# Side-chain changes in a minibinder against a putative heavy-metal chelation domain

Our target is a bacterial putative heavy-metal chelation domain-containing protein.

Target sequence: MDFKTEFSTLWQSRERFKKIAQSHDLLDTAVIILVKTLSPEEAIGKPGRRDFPIVVGKERVIEAEFQGAKAHAFTDTPKEFIGKLREAIALSLLTNGGRAIFIAAMNAVLKHLHIIRSTLHCRDNEPEQCAKEISAHIKDKYGAQKVGLIGLNPAILESLCDTFGADNVKVNDLNRQNIGSVKYGVKVWDGNIMAEQLAENSDLILLTGTTFVNGTFDRIWKAIQFYQKQYLIYGVTSAGICELMGLNRICPYGRV

Starting binder sequence: MPRSEFSESMKDALRAYLAHHPGIRRALARGDDAEVESYFRESDVLSAELLDYLFAHRDEILA

Here is the predicted structure of the unmutated complex.
């Protein structure tokens, strides 16, 4: 077995990004990444009250800034960075921290170059509005009846269940505190072992862009392709990689 | 002396970093270089080269 016979989608995006950065003479320009704090409402919307604690604090936002352009990435492994862009590009993509820094830096640079636009996470009550628009988009544009959600987002899960019925929604997550629980009538599957089963049992796969950060995207992508399923990647984290790789993304309330 | 785009971009990045970490900024401003170095060793954020750059340009960065 060849140790490096396949290159991940993220690795391929980095090769394309290096060429773009080099062609604009940006490799020696500074980039900074800082950890931002999210309120419970910003992280999960308003699932009733601030006493929905299992989801709060599990993901953080990192904010990259490059030449005045700002962009976000969500990660469970937030790290700060300051250095040259070439150094951010050179980070190992074998760790969640390295992937998060690279993704955030790429988003900020592509924003600076006007290749992408909406790179900042949504505000207060926008996650609930975003969830409704995503659910409506899936129903109206894709004709899907069964939806698989990869990455537990309470607002999105609730909206999918309202739109399609809980029996027609599957969800998985990597957080052990969520796995096995029942949310909005749906049992949360273990995303470490059940990605293929979720894809097989769905018409469309709605997945978080943080799958690029945690390194799970390519396994999910192979399942989507194997079963020939439709998909959408949501959120601001994947803005750059989806643009460079031609992947379908939805982010109705991403800010400029 | 003219400034390169790299030099200005690094000063701006360090300004943003210090604004986000006001305790470090205060230590730098009062000349407590040992405290600044201690913060950076614990955080792993800055290389030794970048720390040397910060000290060499402190007046411009703090201005």
């Amino acid at each position: 077995m060849d140790f490096k016979t396949e290159f991940s989608t993220l690795w391929q995006s980095r090769e394309r990004f290096k060429k773009i950065a080099q062609s604009h003479d940006l490799l020696d320009t500074a980039v900074i990444i800082l950890v931002k704090t999210l309120s419970p409402e910003e992280a999960i919307g308003k699932p009733g009250r601030r006493d929905f604690p299992i989801v709060v604090g599990k993901e953080r936002v990192i904010e990259a800034e490059f030449q005045g352009a700002k962009a976000h990435a969500f990660t469970d492994t937030p790290k700060e960075f300051i250095g040259k862009l070439r150094e951010a590009i050179a980070l190992s993509l074998l760790t969640n921290g390295g992937r998060a820094i690279f993704i955030a830096a790429m988003n900020a640079v592509l924003k600076h170059l006007h290749i992408i636009r909406s790179t900042l996470h949504c505000r207060d009550n926008e996650p609930e509005q975003c969830a409704k628009e995503i659910s409506a988009h899936i129903k109206d544009k894709y004709g899907a009846q069964k939806v698989g959600l990869i990455g537990l987002n309470p607002a999105i899960l609730e909206s999918l269940c309202d739109t399609f019925g809980a029996d027609n929604v599957k969800v998985n997550d990597l957080n052990r505190q969520n796995i096995g629980s029942v949310k909005y009538g749906v049992k949360v599957w273990d995303g470490n072992i059940m990605a293929e089963q979720l894809a097989e049992n769905s018409d469309l796969i709605l997945l978080t862009g943080t799958t690029f950060v945690n390194g799970t995207f390519d396994r999910i992508w192979k399942a989507i392709q194997f079963y020939q399923k439709q998909y959408l990647i949501y959120g601001v984290t994947s803005a750059g990689i989806c643009e460079l790789m031609g992947l379908n993304r939805i982010c109705p309330y991403g800010r400029v | 002396m003219p400034r390169s785009e790299f030099s200005e971009s690094m000063k701006d990045a360090l300004r943003a970093y210090l604004a986000h970490h006001p305790g470090i900024r205060r230590a730098l401003a009062r000349g407590d270089d040992a405290e600044v170095e201690s913060y950076f060793r614990e955080s792993d954020v800055l290389s030794a080269e970048l720390l040397d750059y910060l000290f060499a340009h402190r007046d411009e960065i703090l201005a």

All the structures and binding effects we discuss are predicted by computation, and none has been measured.

## L50A

We begin with L50A, which is predicted to weaken binding relative to the starting design, our baseline. L50, in the binder's fourth helix, rests against target I82. Alanine still reaches I82, but offers less hydrophobic surface, and the interface rearranges. Binder Y17, V45 and S47 gain contacts with I82, while binder H20 loses its hold on target L34 and V35. Apparently the gains do not cover the losses, and leucine stays.

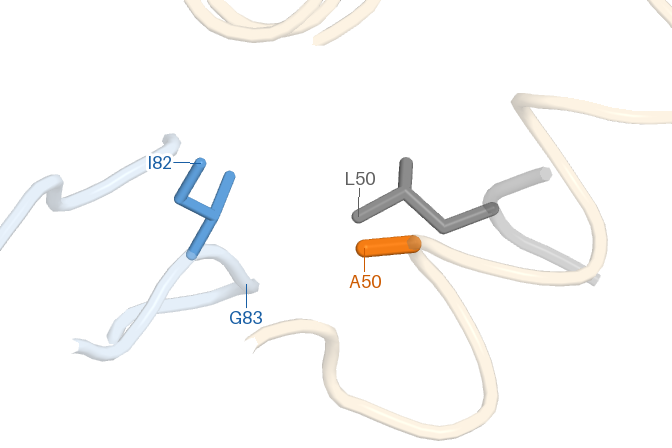
L50A beside target I82 and G83, with the old side chain in gray, the new one in orange and target residues in blue. Here and below, any dashes link polar atoms that lie close in one sampled model; the text follows the consensus of the predictions, so the two can differ.

## L14Q

The L14Q mutant is predicted to destabilize the complex severely. From the binder's first helix, L14 also presses on target I82, whereas glutamine only grazes it. A polar amide is probably a poor partner for that hydrocarbon side chain. Binder F6 also comes away from target D28 and K84, and a new salt bridge from binder D44 to target K79 does not rescue the mutant.

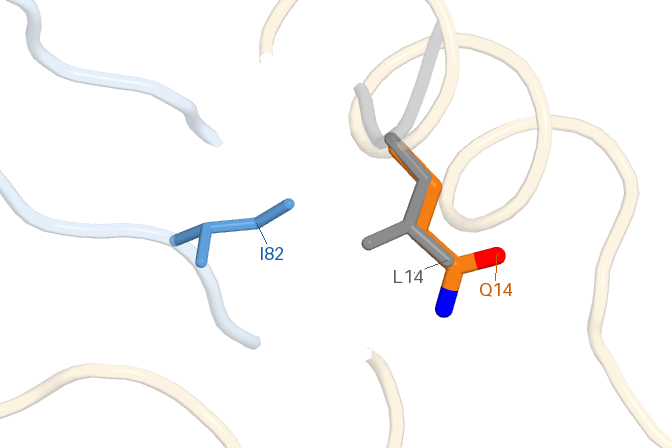
L14Q with target I82.

## H20R

Further along that helix, H20R is predicted to be damaging. Histidine lies against target L34 and hydrogen-bonds to target E80 and the V35 backbone. You might expect arginine to suit the acidic E80, yet that is the bond it loses while keeping the others. Perhaps its longer side chain puts the charged group in the wrong place.

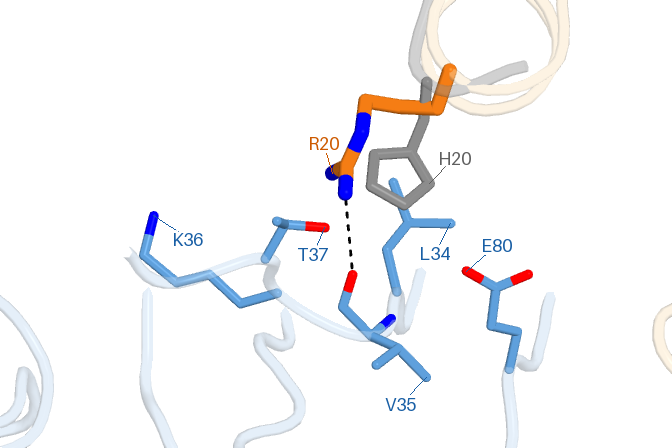
H20R among target L34, V35, K36, T37 and E80.

## V45D

Now take V45D, in a binder loop: it is predicted to weaken binding greatly. Valine only brushes target E80 and I82, but aspartate brings a negative charge close to that of E80. Repulsion is the likely cost, so even a lightly engaged position has to respect the charges nearby.

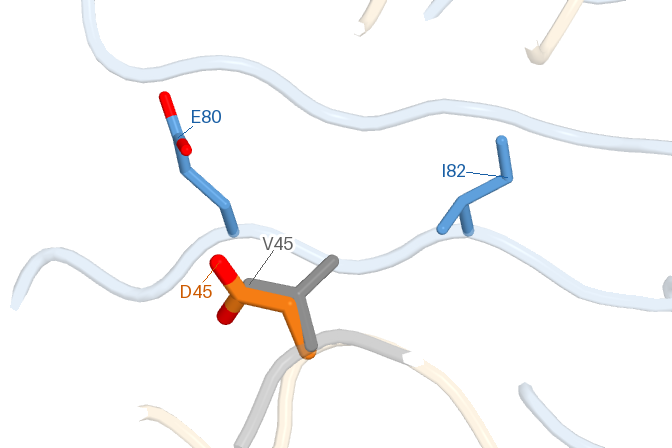
V45D near target E80 and I82.

## Y17I

Y17I is predicted to be highly damaging. In the baseline, this first-helix tyrosine skims target I32, L34, E80 and I82. With isoleucine, the binder cannot be placed reliably on the target, so we have no new contacts to read. The broad ring may cover this surface in a way that a short, branched side chain cannot.

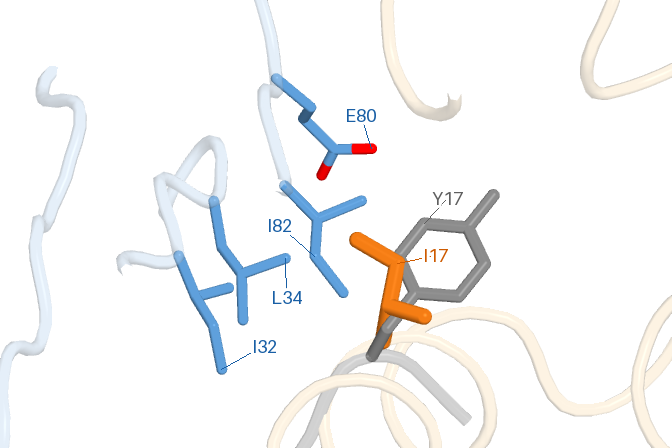
Y17I with target I32, L34, E80 and I82.

## M10L

Exchanging one hydrophobic residue for another, M10L is predicted to destabilize the complex. Methionine extends from the first helix to lie on target A30 and G83, while leucine makes only glancing contact with target A30 and I82. Alanine and glycine present a shallow surface, which a long, flexible side chain probably follows more closely than a forked one.

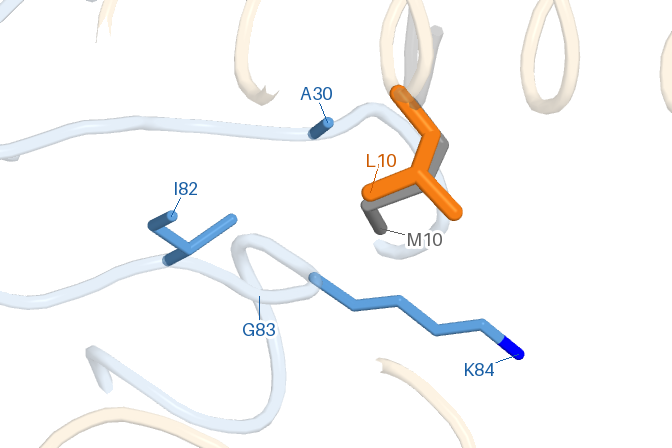
M10L alongside target A30, I82, G83 and K84.

## A16Q

With A16Q, binding is predicted to weaken sharply. This first-helix alanine hardly meets target I32 and L34. Glutamine leans on I32 and hydrogen-bonds to target E65, which sounds helpful, so the contacts do not explain the result. Crowding, or the cost of stripping water from the amide, is a possibility.

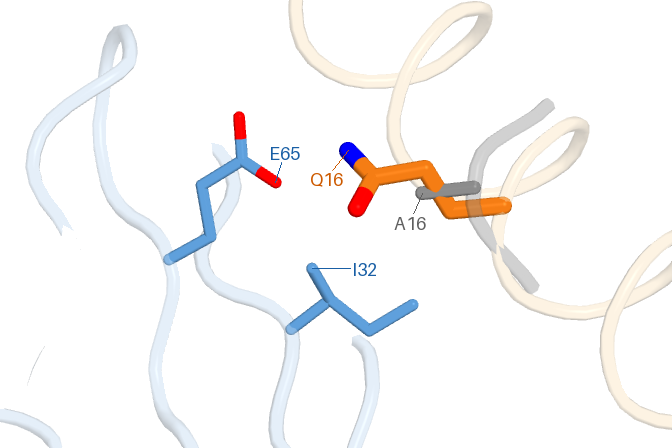
A16Q with target I32 and E65.

## F6Y

Adding a hydroxyl through F6Y is predicted to strengthen binding. In the binder's N-terminal loop, phenylalanine touches target D28 and K84, and tyrosine keeps just K84. A ring with a polar tip plausibly suits lysine, with its hydrocarbon stem and charged end. Elsewhere, binder Y17 settles onto target I32 and L34, while binder H20 gives up its hydrogen bond to target E80. The benefit may therefore come partly from closer packing along the helix. This mutant becomes the baseline.

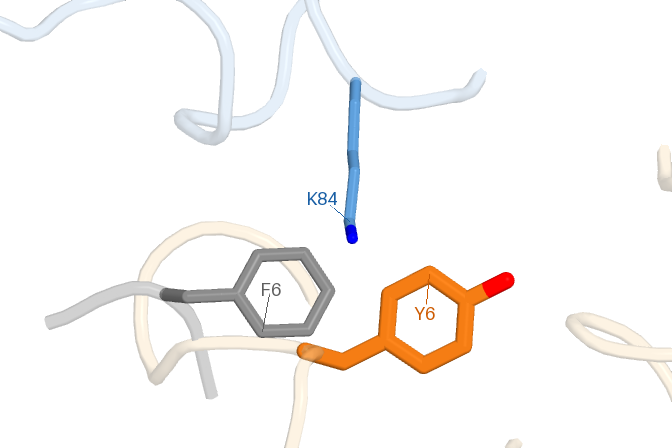
F6Y beside target K84, with the old binder laid onto the new pose.

## Y17W

Against that new baseline, Y17W is predicted to weaken binding. Tryptophan hydrogen-bonds to target E80 and contacts I82, but leaves target I32 and L34, where tyrosine was seated. Together with Y17I, this suggests that the position depends on tyrosine's particular size and shape. Binder E49 also ends up near target E87, and those like charges may add to the cost.

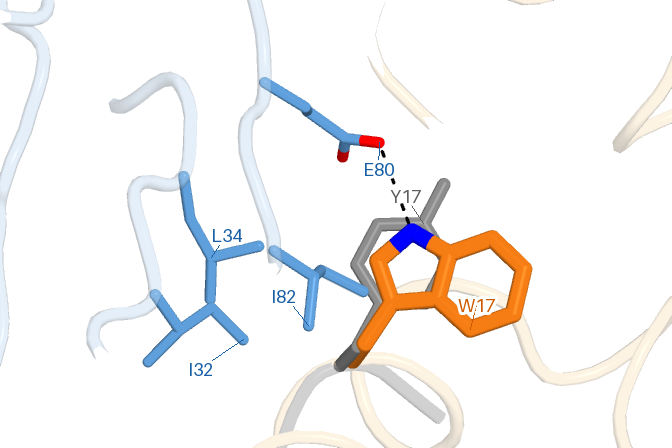
Y17W with target I32, L34, E80 and I82.

## E5A

E5A is predicted to be tolerated, with essentially no effect. In the N-terminal loop, glutamate scarcely reaches target K84, so there seems to be little charge pairing to lose. The alanine hydrogen-bonds to K84 through its backbone, which calls for no particular side chain. The baseline keeps E5.

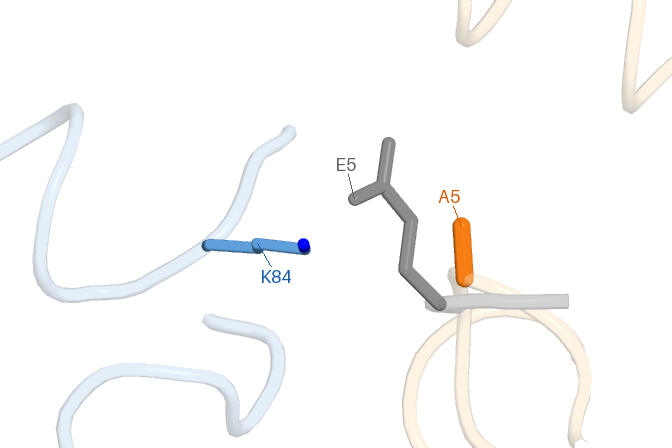
E5A next to target K84.

## A13W

Back in the first helix, A13W is predicted to destabilize the complex greatly. Alanine's methyl group tucks against target I32 and I82, and with tryptophan no dependable bound arrangement emerges. The simplest reading is that the helix runs too close to the target here to admit a large ring.

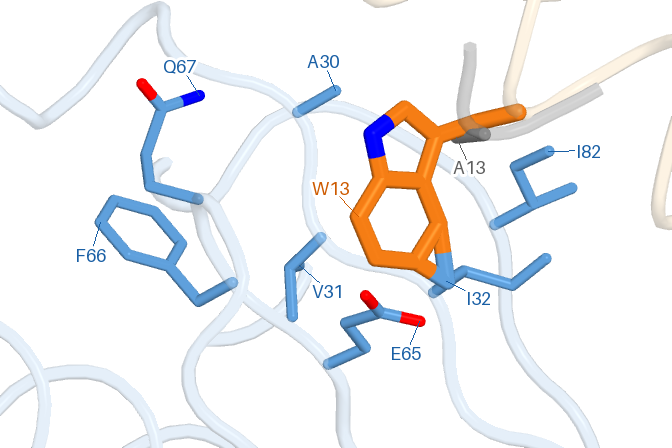
A13W amid target residues including A30, I32, E65, Q67 and I82.

## S9V

The S9V change is predicted to leave binding about the same. This first-helix serine hydrogen-bonds to the backbone of target A30, which valine, lacking a hydroxyl, merely brushes. Binder Y17 also slips off target I32, but binder V45 gains a backbone hydrogen bond with target I82. These shifts may offset one another, and the change is not carried forward.

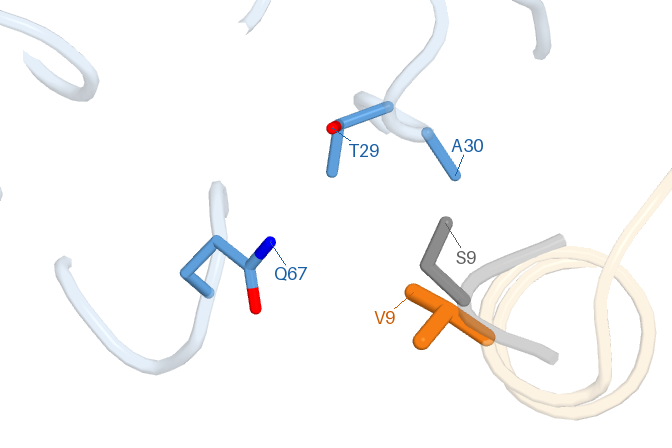
S9V with target T29, A30 and Q67.

## L14I

L14I swaps leucine for its isomer and is predicted to be severely damaging. Like glutamine, isoleucine all but loses contact with target I82, and the salt bridge from binder D44 to target K79 appears again. Binder L46 also leaves I82, and binder H20 loses its bond to the target V35 backbone. Hydrophobicity alone seems insufficient: leucine branches farther from the backbone, which probably puts its methyl groups where they can reach I82.

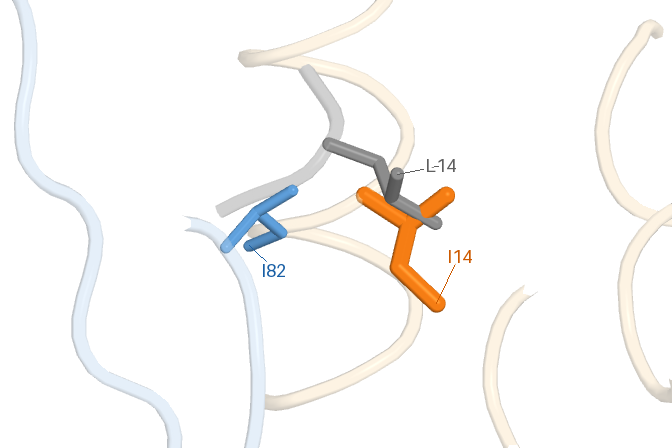
L14I beside target I82.

## A13I

A13I is predicted to weaken binding substantially. Where alanine meets target I32 and I82, isoleucine meets target A30 and I32, and binder S9 loses its hydrogen bond to A30. Since S9V does without that bond, bulk is the likelier culprit, as it seems to be with tryptophan. Alanine stays.

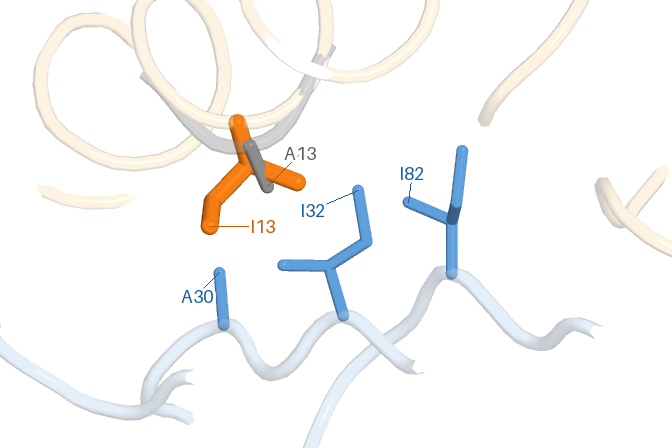
A13I with target A30, I32 and I82.

## S43V

In the binder's third helix, S43V is predicted to stabilize the complex. Neither serine nor valine makes lasting contact with the target, so the effect appears indirect. Nearby, binder V45 trades its packing against target F81 for a backbone-to-backbone hydrogen bond with target I82. Valine may help position the loop along that strand, though the same bond appears in L50A and S9V without a net benefit, so it is at best a partial explanation. The change joins the baseline.

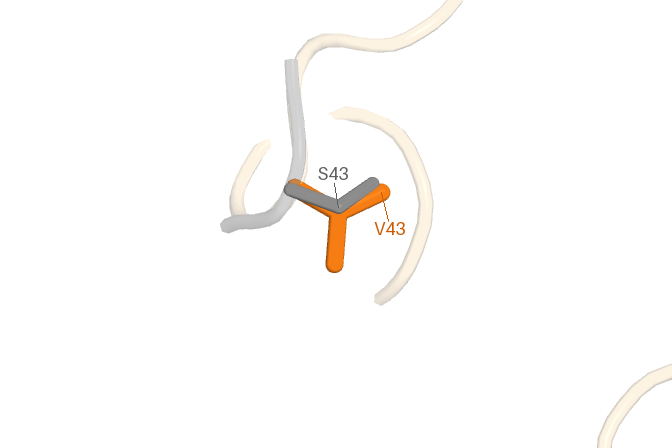
S43V, with no target residue close enough to be drawn.

## F6Y with S43V: what this target wants

The best design overall carries F6Y and S43V. Together they are predicted to strengthen binding greatly over the start, and the interface is modelled with confidence.

Final binder sequence: MPRSEYSESMKDALRAYLAHHPGIRRALARGDDAEVESYFREVDVLSAELLDYLFAHRDEILA

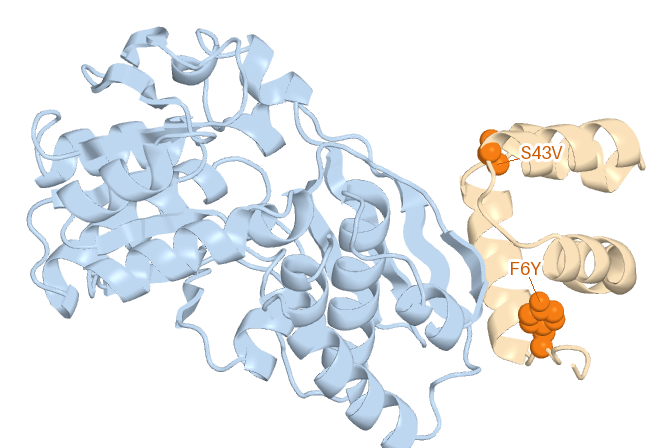
The whole final complex, with the target in pale blue, the binder in pale orange and the side chains changed by F6Y and S43V as orange spheres.

So what should you take away? The predictions favor a closely fitted hydrophobic face over the target strands bearing A30, I32, L34 and I82. The binder's first helix supplies most of it: flexible methionine at 10, small alanines at 13 and 16, leucine at 14 and tyrosine at 17. Binder L46 and L50 join L14 around target I82, with leucine preferred to alanine at 50.

Around that core, the predictions favor binder Y6 against target K84, and binder H20 at target L34 and the V35 backbone, while binder H21 hydrogen-bonds to target E80. Valine is preferred to serine at binder position 43, near the loop that pairs with the target strand. Binder positions 5 and 9 are more forgiving, accepting alanine and valine respectively.

As for what to avoid in the binder, the predictions argue against extra bulk at 13 or 16, a negative charge at 45 beside target E80, and the assumption that a similar side chain will do at 10, 14 or 17, where shape appears to matter as well as chemistry.